Reading the interface of a VapC toxin minibinder

A histidine sits on a helix of the target, a type II toxin-antitoxin system VapC family toxin, in a site that mixes leucines, lysines and polar loops. The binder is a 72-residue helical miniprotein. Every structure and binding effect here is computed, and none is measured.

Target: MILIDSNIIIALFDSNDVHHKKAVSLLKAIGEQRVYTLSVNLLEIYSVIARRCRERKYDCRTALEQLRMLETNLNIIWVENQKTIHDEIVDKIIETKGKINYIDAIILKYCLDNNAVLKSFDKNLISEYETVRKN

Starting binder: SELSDEERIKRRKMFYENDAAIEYITELLEKHPDKLTEEQKERFRDIMNEIQASGQNMDTEEVKAKIKAVLQ

In the starting model, the binder's first helix makes the contacts. Its F15 rests against target L12 and L27, its R12 hydrogen-bonds to a target loop, and its D19 hydrogen-bonds to that histidine, H20. Each trial alters the best design so far, and mutations always refer to the binder.

Problem: Do Q52->K, in the second helix, and N57->V, in the following loop, make the binder stickier?

Solution: Yes, it is predicted to be stickier, and both mutations carry forward. Q52 only grazes target Q66, whereas the longer lysine lies against it. N57 has no steady partner, but valine settles against target N73, which also gains a hydrogen bond from the backbone of binder G55. The pair probably helps by widening the interface beyond the first helix.

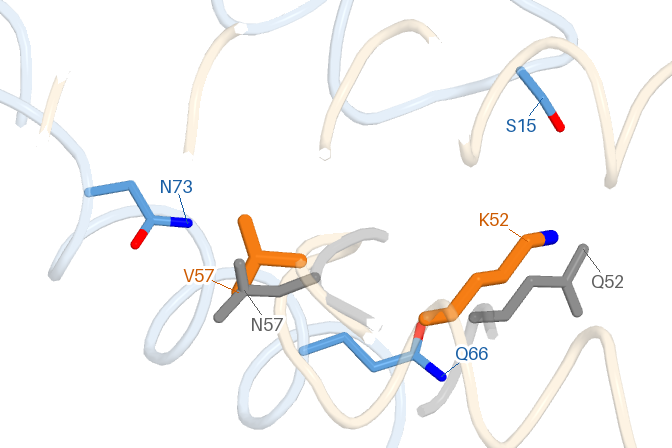
Q52->K and N57->V near target S15, Q66 and N73, with old side chains gray, new ones orange and target residues blue. These views use one predicted model apiece and draw its polar contacts as dashes; some don't hold up in repeat predictions, and the text doesn't count them.

Problem: Would L3->Y, near the N-terminus, with R11->K and R12->Q in the first helix, be a step backward?

Solution: Yes, predicted binding worsens sharply. Tyrosine adds a hydrogen bond to the backbone of target T72, but target N73 loses its bonds to binder positions 11 and 55. Glutamine keeps arginine's backbone bond to target G31 and meets N75, while giving up Q33 and L27. The lost hydrogen bonds may outweigh the gain, though no single mutation can be blamed.

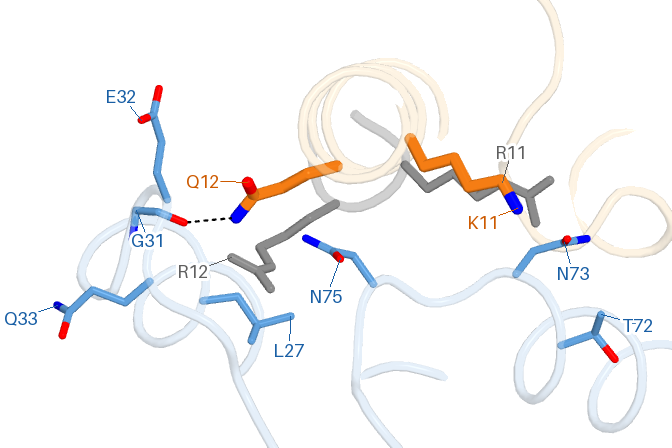
R12->Q and R11->K near target L27, G31, Q33 and N73.

Problem: Would D19->S, in the first helix, hurt how the binder sticks?

Solution: Yes, it is predicted to hurt badly. Serine is shorter and uncharged, yet it hydrogen-bonds to target H20 just as aspartate does, so the contacts leave the drop unexplained.

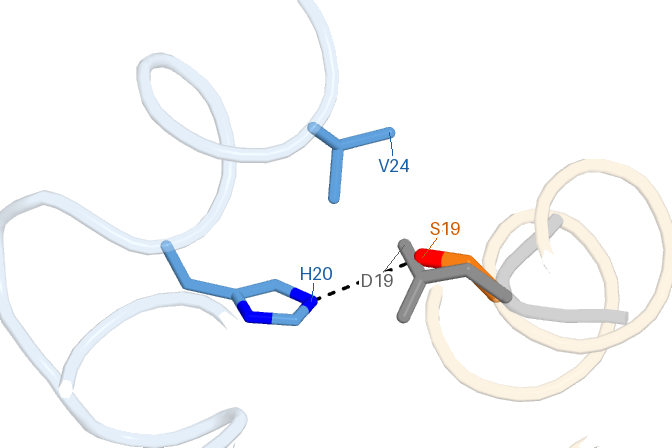
D19->S beside target H20 and V24.

Problem: Should we expect Y16->W and K52->F to leave binding intact, or change it?

Solution: Expect a large change for the worse. Y16 normally leans on target K28, and K52 on target Q66. With bulky aromatics at both positions the binder cannot be placed reliably, so there are no new contacts to interpret.

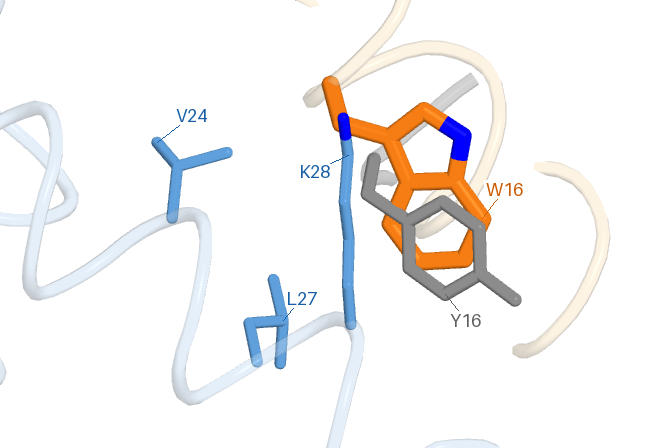
Y16->W near target V24, L27 and K28.

Problem: Do Y16->M and D19->S make the binder stickier?

Solution: No, the model makes it less sticky. Flexible methionine spreads from target K28 to V24 and L27, while serine lets go of its bond to target H20. Binder E23 moves against that histidine, and binder N49 bonds to target Q66. These added contacts do not bring a better result.

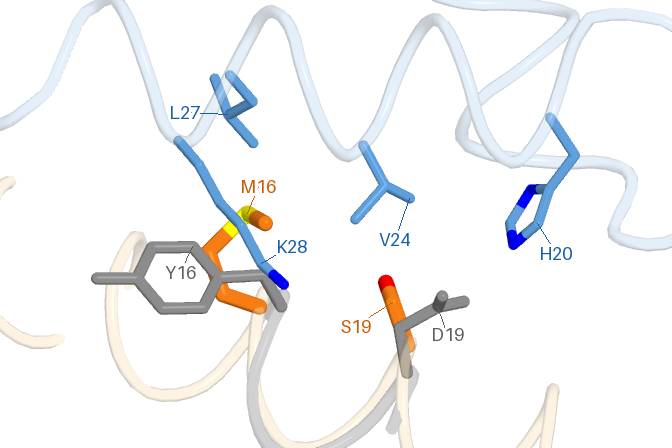
Y16->M and D19->S near target H20, V24, L27 and K28.

Problem: Would R12->I be a step backward?

Solution: Yes, a large one in the prediction, with no dependable binding position. Arginine lies along target L27 and donates hydrogen bonds to the backbone of target G31 and Q33. Isoleucine's side chain cannot donate any, which plausibly leaves that loop without a partner.

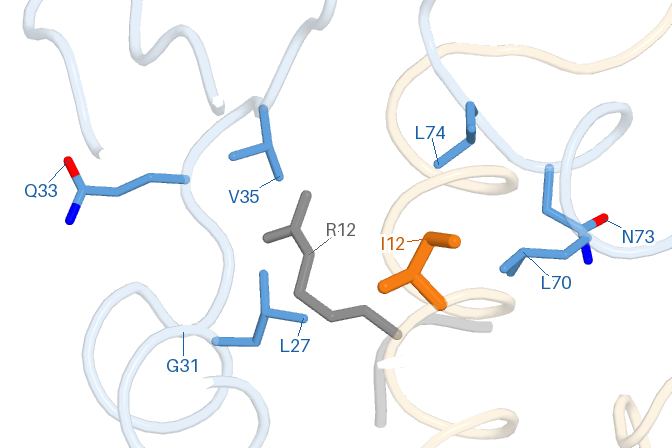
R12->I near target L27, G31 and Q33.

Problem: Would D5->E, at the start of the first helix, hurt binding?

Solution: No, it should actually help, and E5 carries forward. Aspartate touches target R34 and forms a salt bridge with it; glutamate keeps only the touch. The contacts do not account for the gain, although glutamate generally suits the body of a helix better.

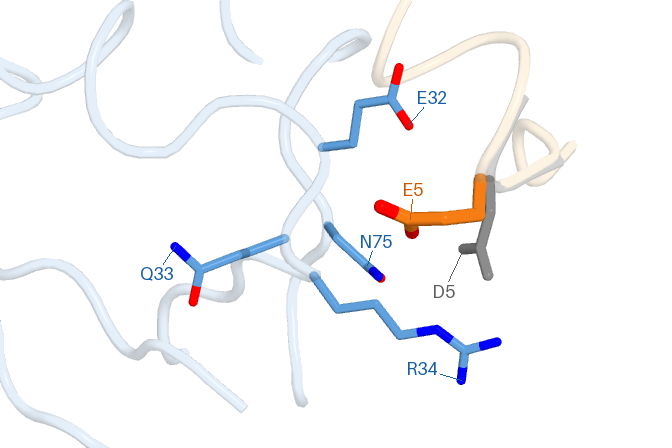
D5->E near target E32, Q33 and R34.

Problem: Should we expect Y16->I and D19->S to leave binding intact, or change it?

Solution: Expect it roughly intact, and the best design so far stays. Isoleucine keeps tyrosine's contact with target K28 and adds L27. Serine only brushes target H20, but binder E23 takes over the hydrogen bond, which may compensate.

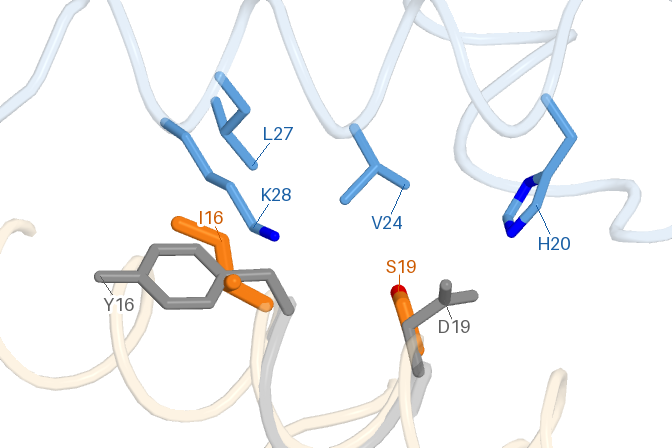
Y16->I and D19->S near target H20, V24, L27 and K28.

Problem: Do E5->N and F15->M make the binder stickier?

Solution: No, it is computed to be far less sticky. Asparagine still touches target R34 but has no negative charge. F15 spans target L12, L27 and L70, whereas methionine reaches only L70, even as binder Y16 picks up L27. A broad ring probably covers these leucines better, though the lost charge may also matter.

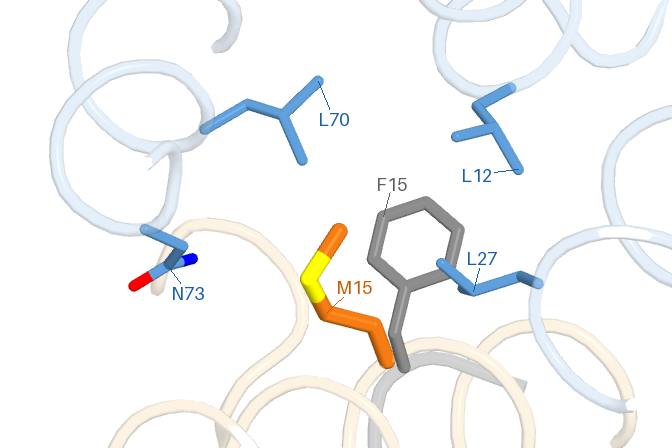
F15->M among target L12, L27, L70 and N73.

Problem: Would F15->W and D19->H be a step backward?

Solution: Yes, modelled binding falls steeply. Tryptophan keeps target L12 and L27 but trades L70 for V24. The new histidine retains the bond to target H20 and also meets V24, while binder R8 loses its bond to the backbone of target N73. The larger rings may nudge the helix out of place.

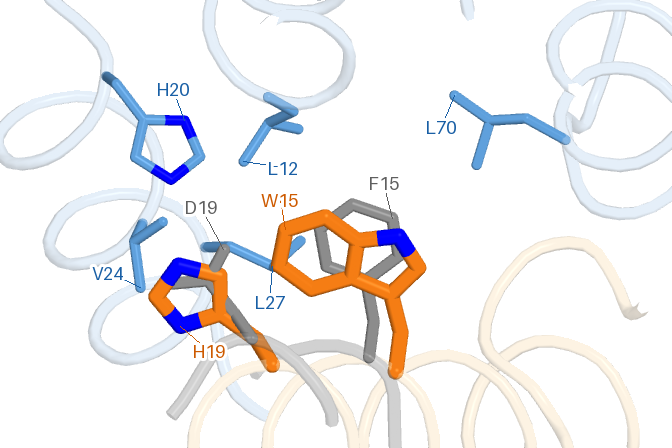
F15->W and D19->H near target L12, H20, V24, L27 and L70.

Problem: Would I9->V and Y16->I, with K64->I in the third helix, hurt binding?

Solution: Yes, they are predicted to hurt greatly. Valine still touches target E32, I16 adds target L27 to K28, and position 64 stays off the interface. Binder E5 gains a salt bridge to target R34, and binder R12 and F15 gain contacts with target N75 and L74, respectively. However, binder R8 loses its backbone partners, target N73 and L74. This reshuffle points to no clear cause.

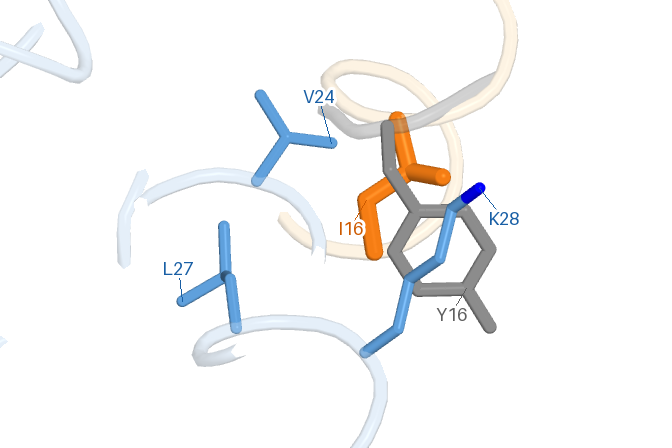
Y16->I beside target V24, L27 and K28.

Problem: Should we expect E38->D, in the second helix, to leave binding intact, or change it?

Solution: Expect it intact, and E38 stays. The charge is unchanged, and neither side chain holds a lasting contact with the target.

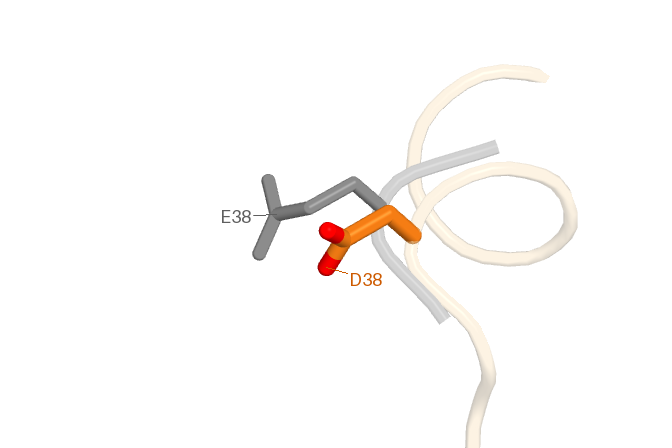
E38->D, with no target residue close enough to draw.

Problem: Do R12->Q, D19->S and E23->L, all in the first helix, make the binder stickier?

Solution: Yes, stickier by prediction, and all three carry forward. Glutamine leaves target L27 but preserves the backbone bonds to G31 and Q33. Serine drops the bond to target H20. Leucine exchanges glutamate's salt bridge with target K21 for a snug fit against H20, K21 and V24. Meanwhile binder E5 bridges to target R34, and binder R8 shifts from the backbone of target N73 and L74 to that of E32, near the like-charged R34. Nonpolar cover from L23 may be what makes S19 affordable, but the credit belongs to the set.

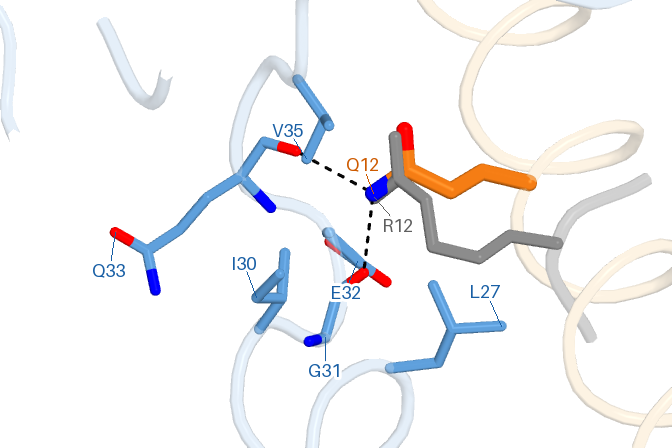
R12->Q near target L27, G31, E32 and Q33.

Problem: Would K10->R and I22->F, both in the first helix, be a step backward?

Solution: Yes, predicted binding is far worse. K10 has no regular target partner, and I22 only skims target S15 and H20. The variant finds no trustworthy placement, so contacts cannot say why.

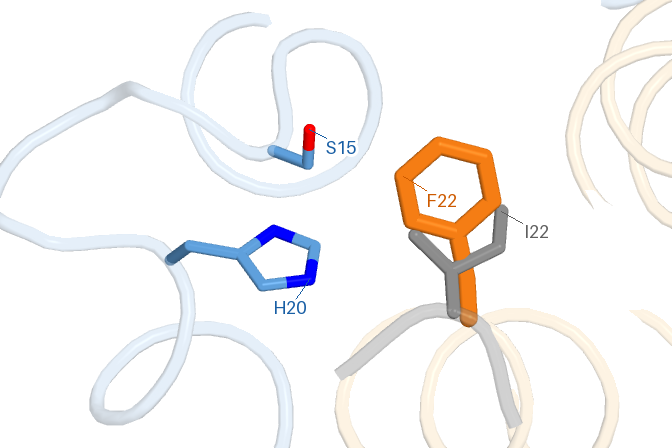
I22->F beside target S15 and H20.

Problem: Would Y16->I, A20->E and I22->F hurt binding?

Solution: Yes, severely according to the model, which again cannot place the binder with confidence. Y16 now covers target V24, L27 and K28, while A20 just grazes V24. Losing the tyrosine ring could matter, but the mutations are not separated here.

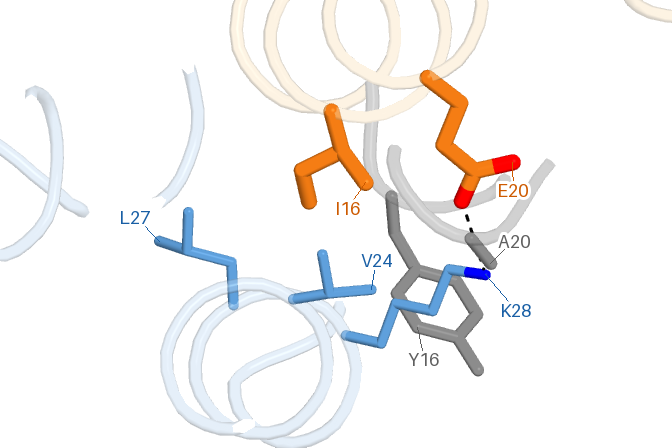
Y16->I and A20->E near target V24, L27 and K28.

Problem: Should we expect Y16->I with F44->L, in the second helix, to leave binding intact, or change it?

Solution: Expect it much worse, with the binding position uncertain. Y16 gives up its broad ring, while F44 has no steady target contact and may instead support the binder's fold. Either loss could contribute.

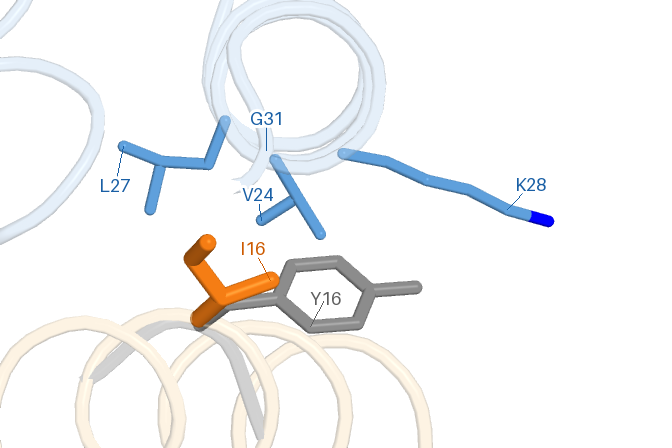
Y16->I, with the variant laid onto the earlier design's pose, near target V24, L27, K28 and G31.

Problem: Do A20->E and I22->F, with Q56->N in the loop, make the binder stickier?

Solution: No, it is predicted to be about equally sticky, and they are not kept. E20 still only grazes target V24, N56 keeps glutamine's contact with target L70, and F22 settles against target S15 and H20. Binder F15 and K52 gain contacts, while F15, Y16 and L23 each give some up. Since A20->E and I22->F are tolerated here, suspicion for their earlier failure leans toward Y16->I.

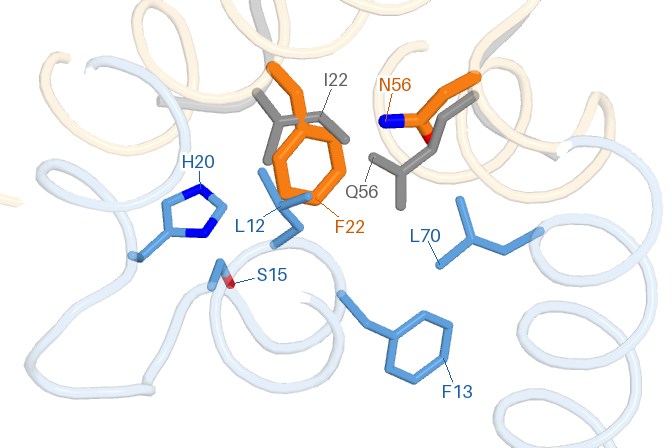
I22->F and Q56->N near target L12, F13, S15, H20 and L70.

The best design overall carries D5->E, R12->Q, D19->S, E23->L, Q52->K and N57->V. It is predicted to bind far better than the start, with a confidently modelled interface.

Final binder: SELSEEERIKRQKMFYENSAAILYITELLEKHPDKLTEEQKERFRDIMNEIKASGQVMDTEEVKAKIKAVLQ

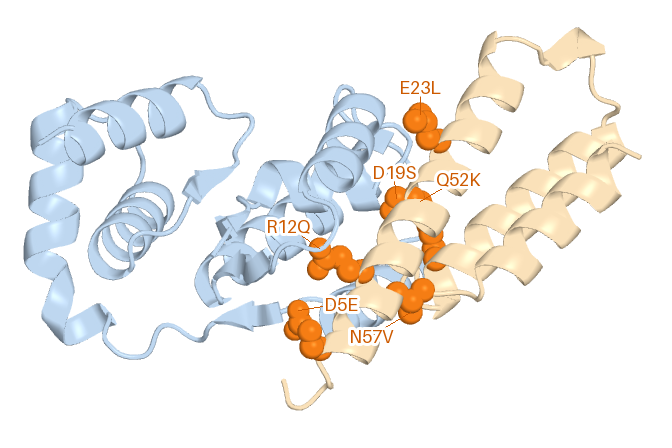
The final complex, with the target pale blue, the binder pale orange and side chains that differ from the start as orange spheres.

The predictions favor a nonpolar center on the binder's first helix: phenylalanine at 15 over target L12, L27 and L70, tyrosine at 16 along target V24, L27 and K28, and leucine at 23 against target H20, K21 and V24. Around it they favor glutamate at 5 facing target R34, arginine at 11 bonding to target N73, and a hydrogen-bond donor at 12 for the backbone of target G31 and Q33. Binder K52 and V57, introduced together, extend the interface to target Q66 and N73.

They disfavor isoleucine at 12 and serine at 19 as a lone change. No variant replacing F15 or Y16 comes out ahead, although each also carries other mutations. Combinations need judging as a whole, because R12->Q and D19->S appear in both losing designs and the best one.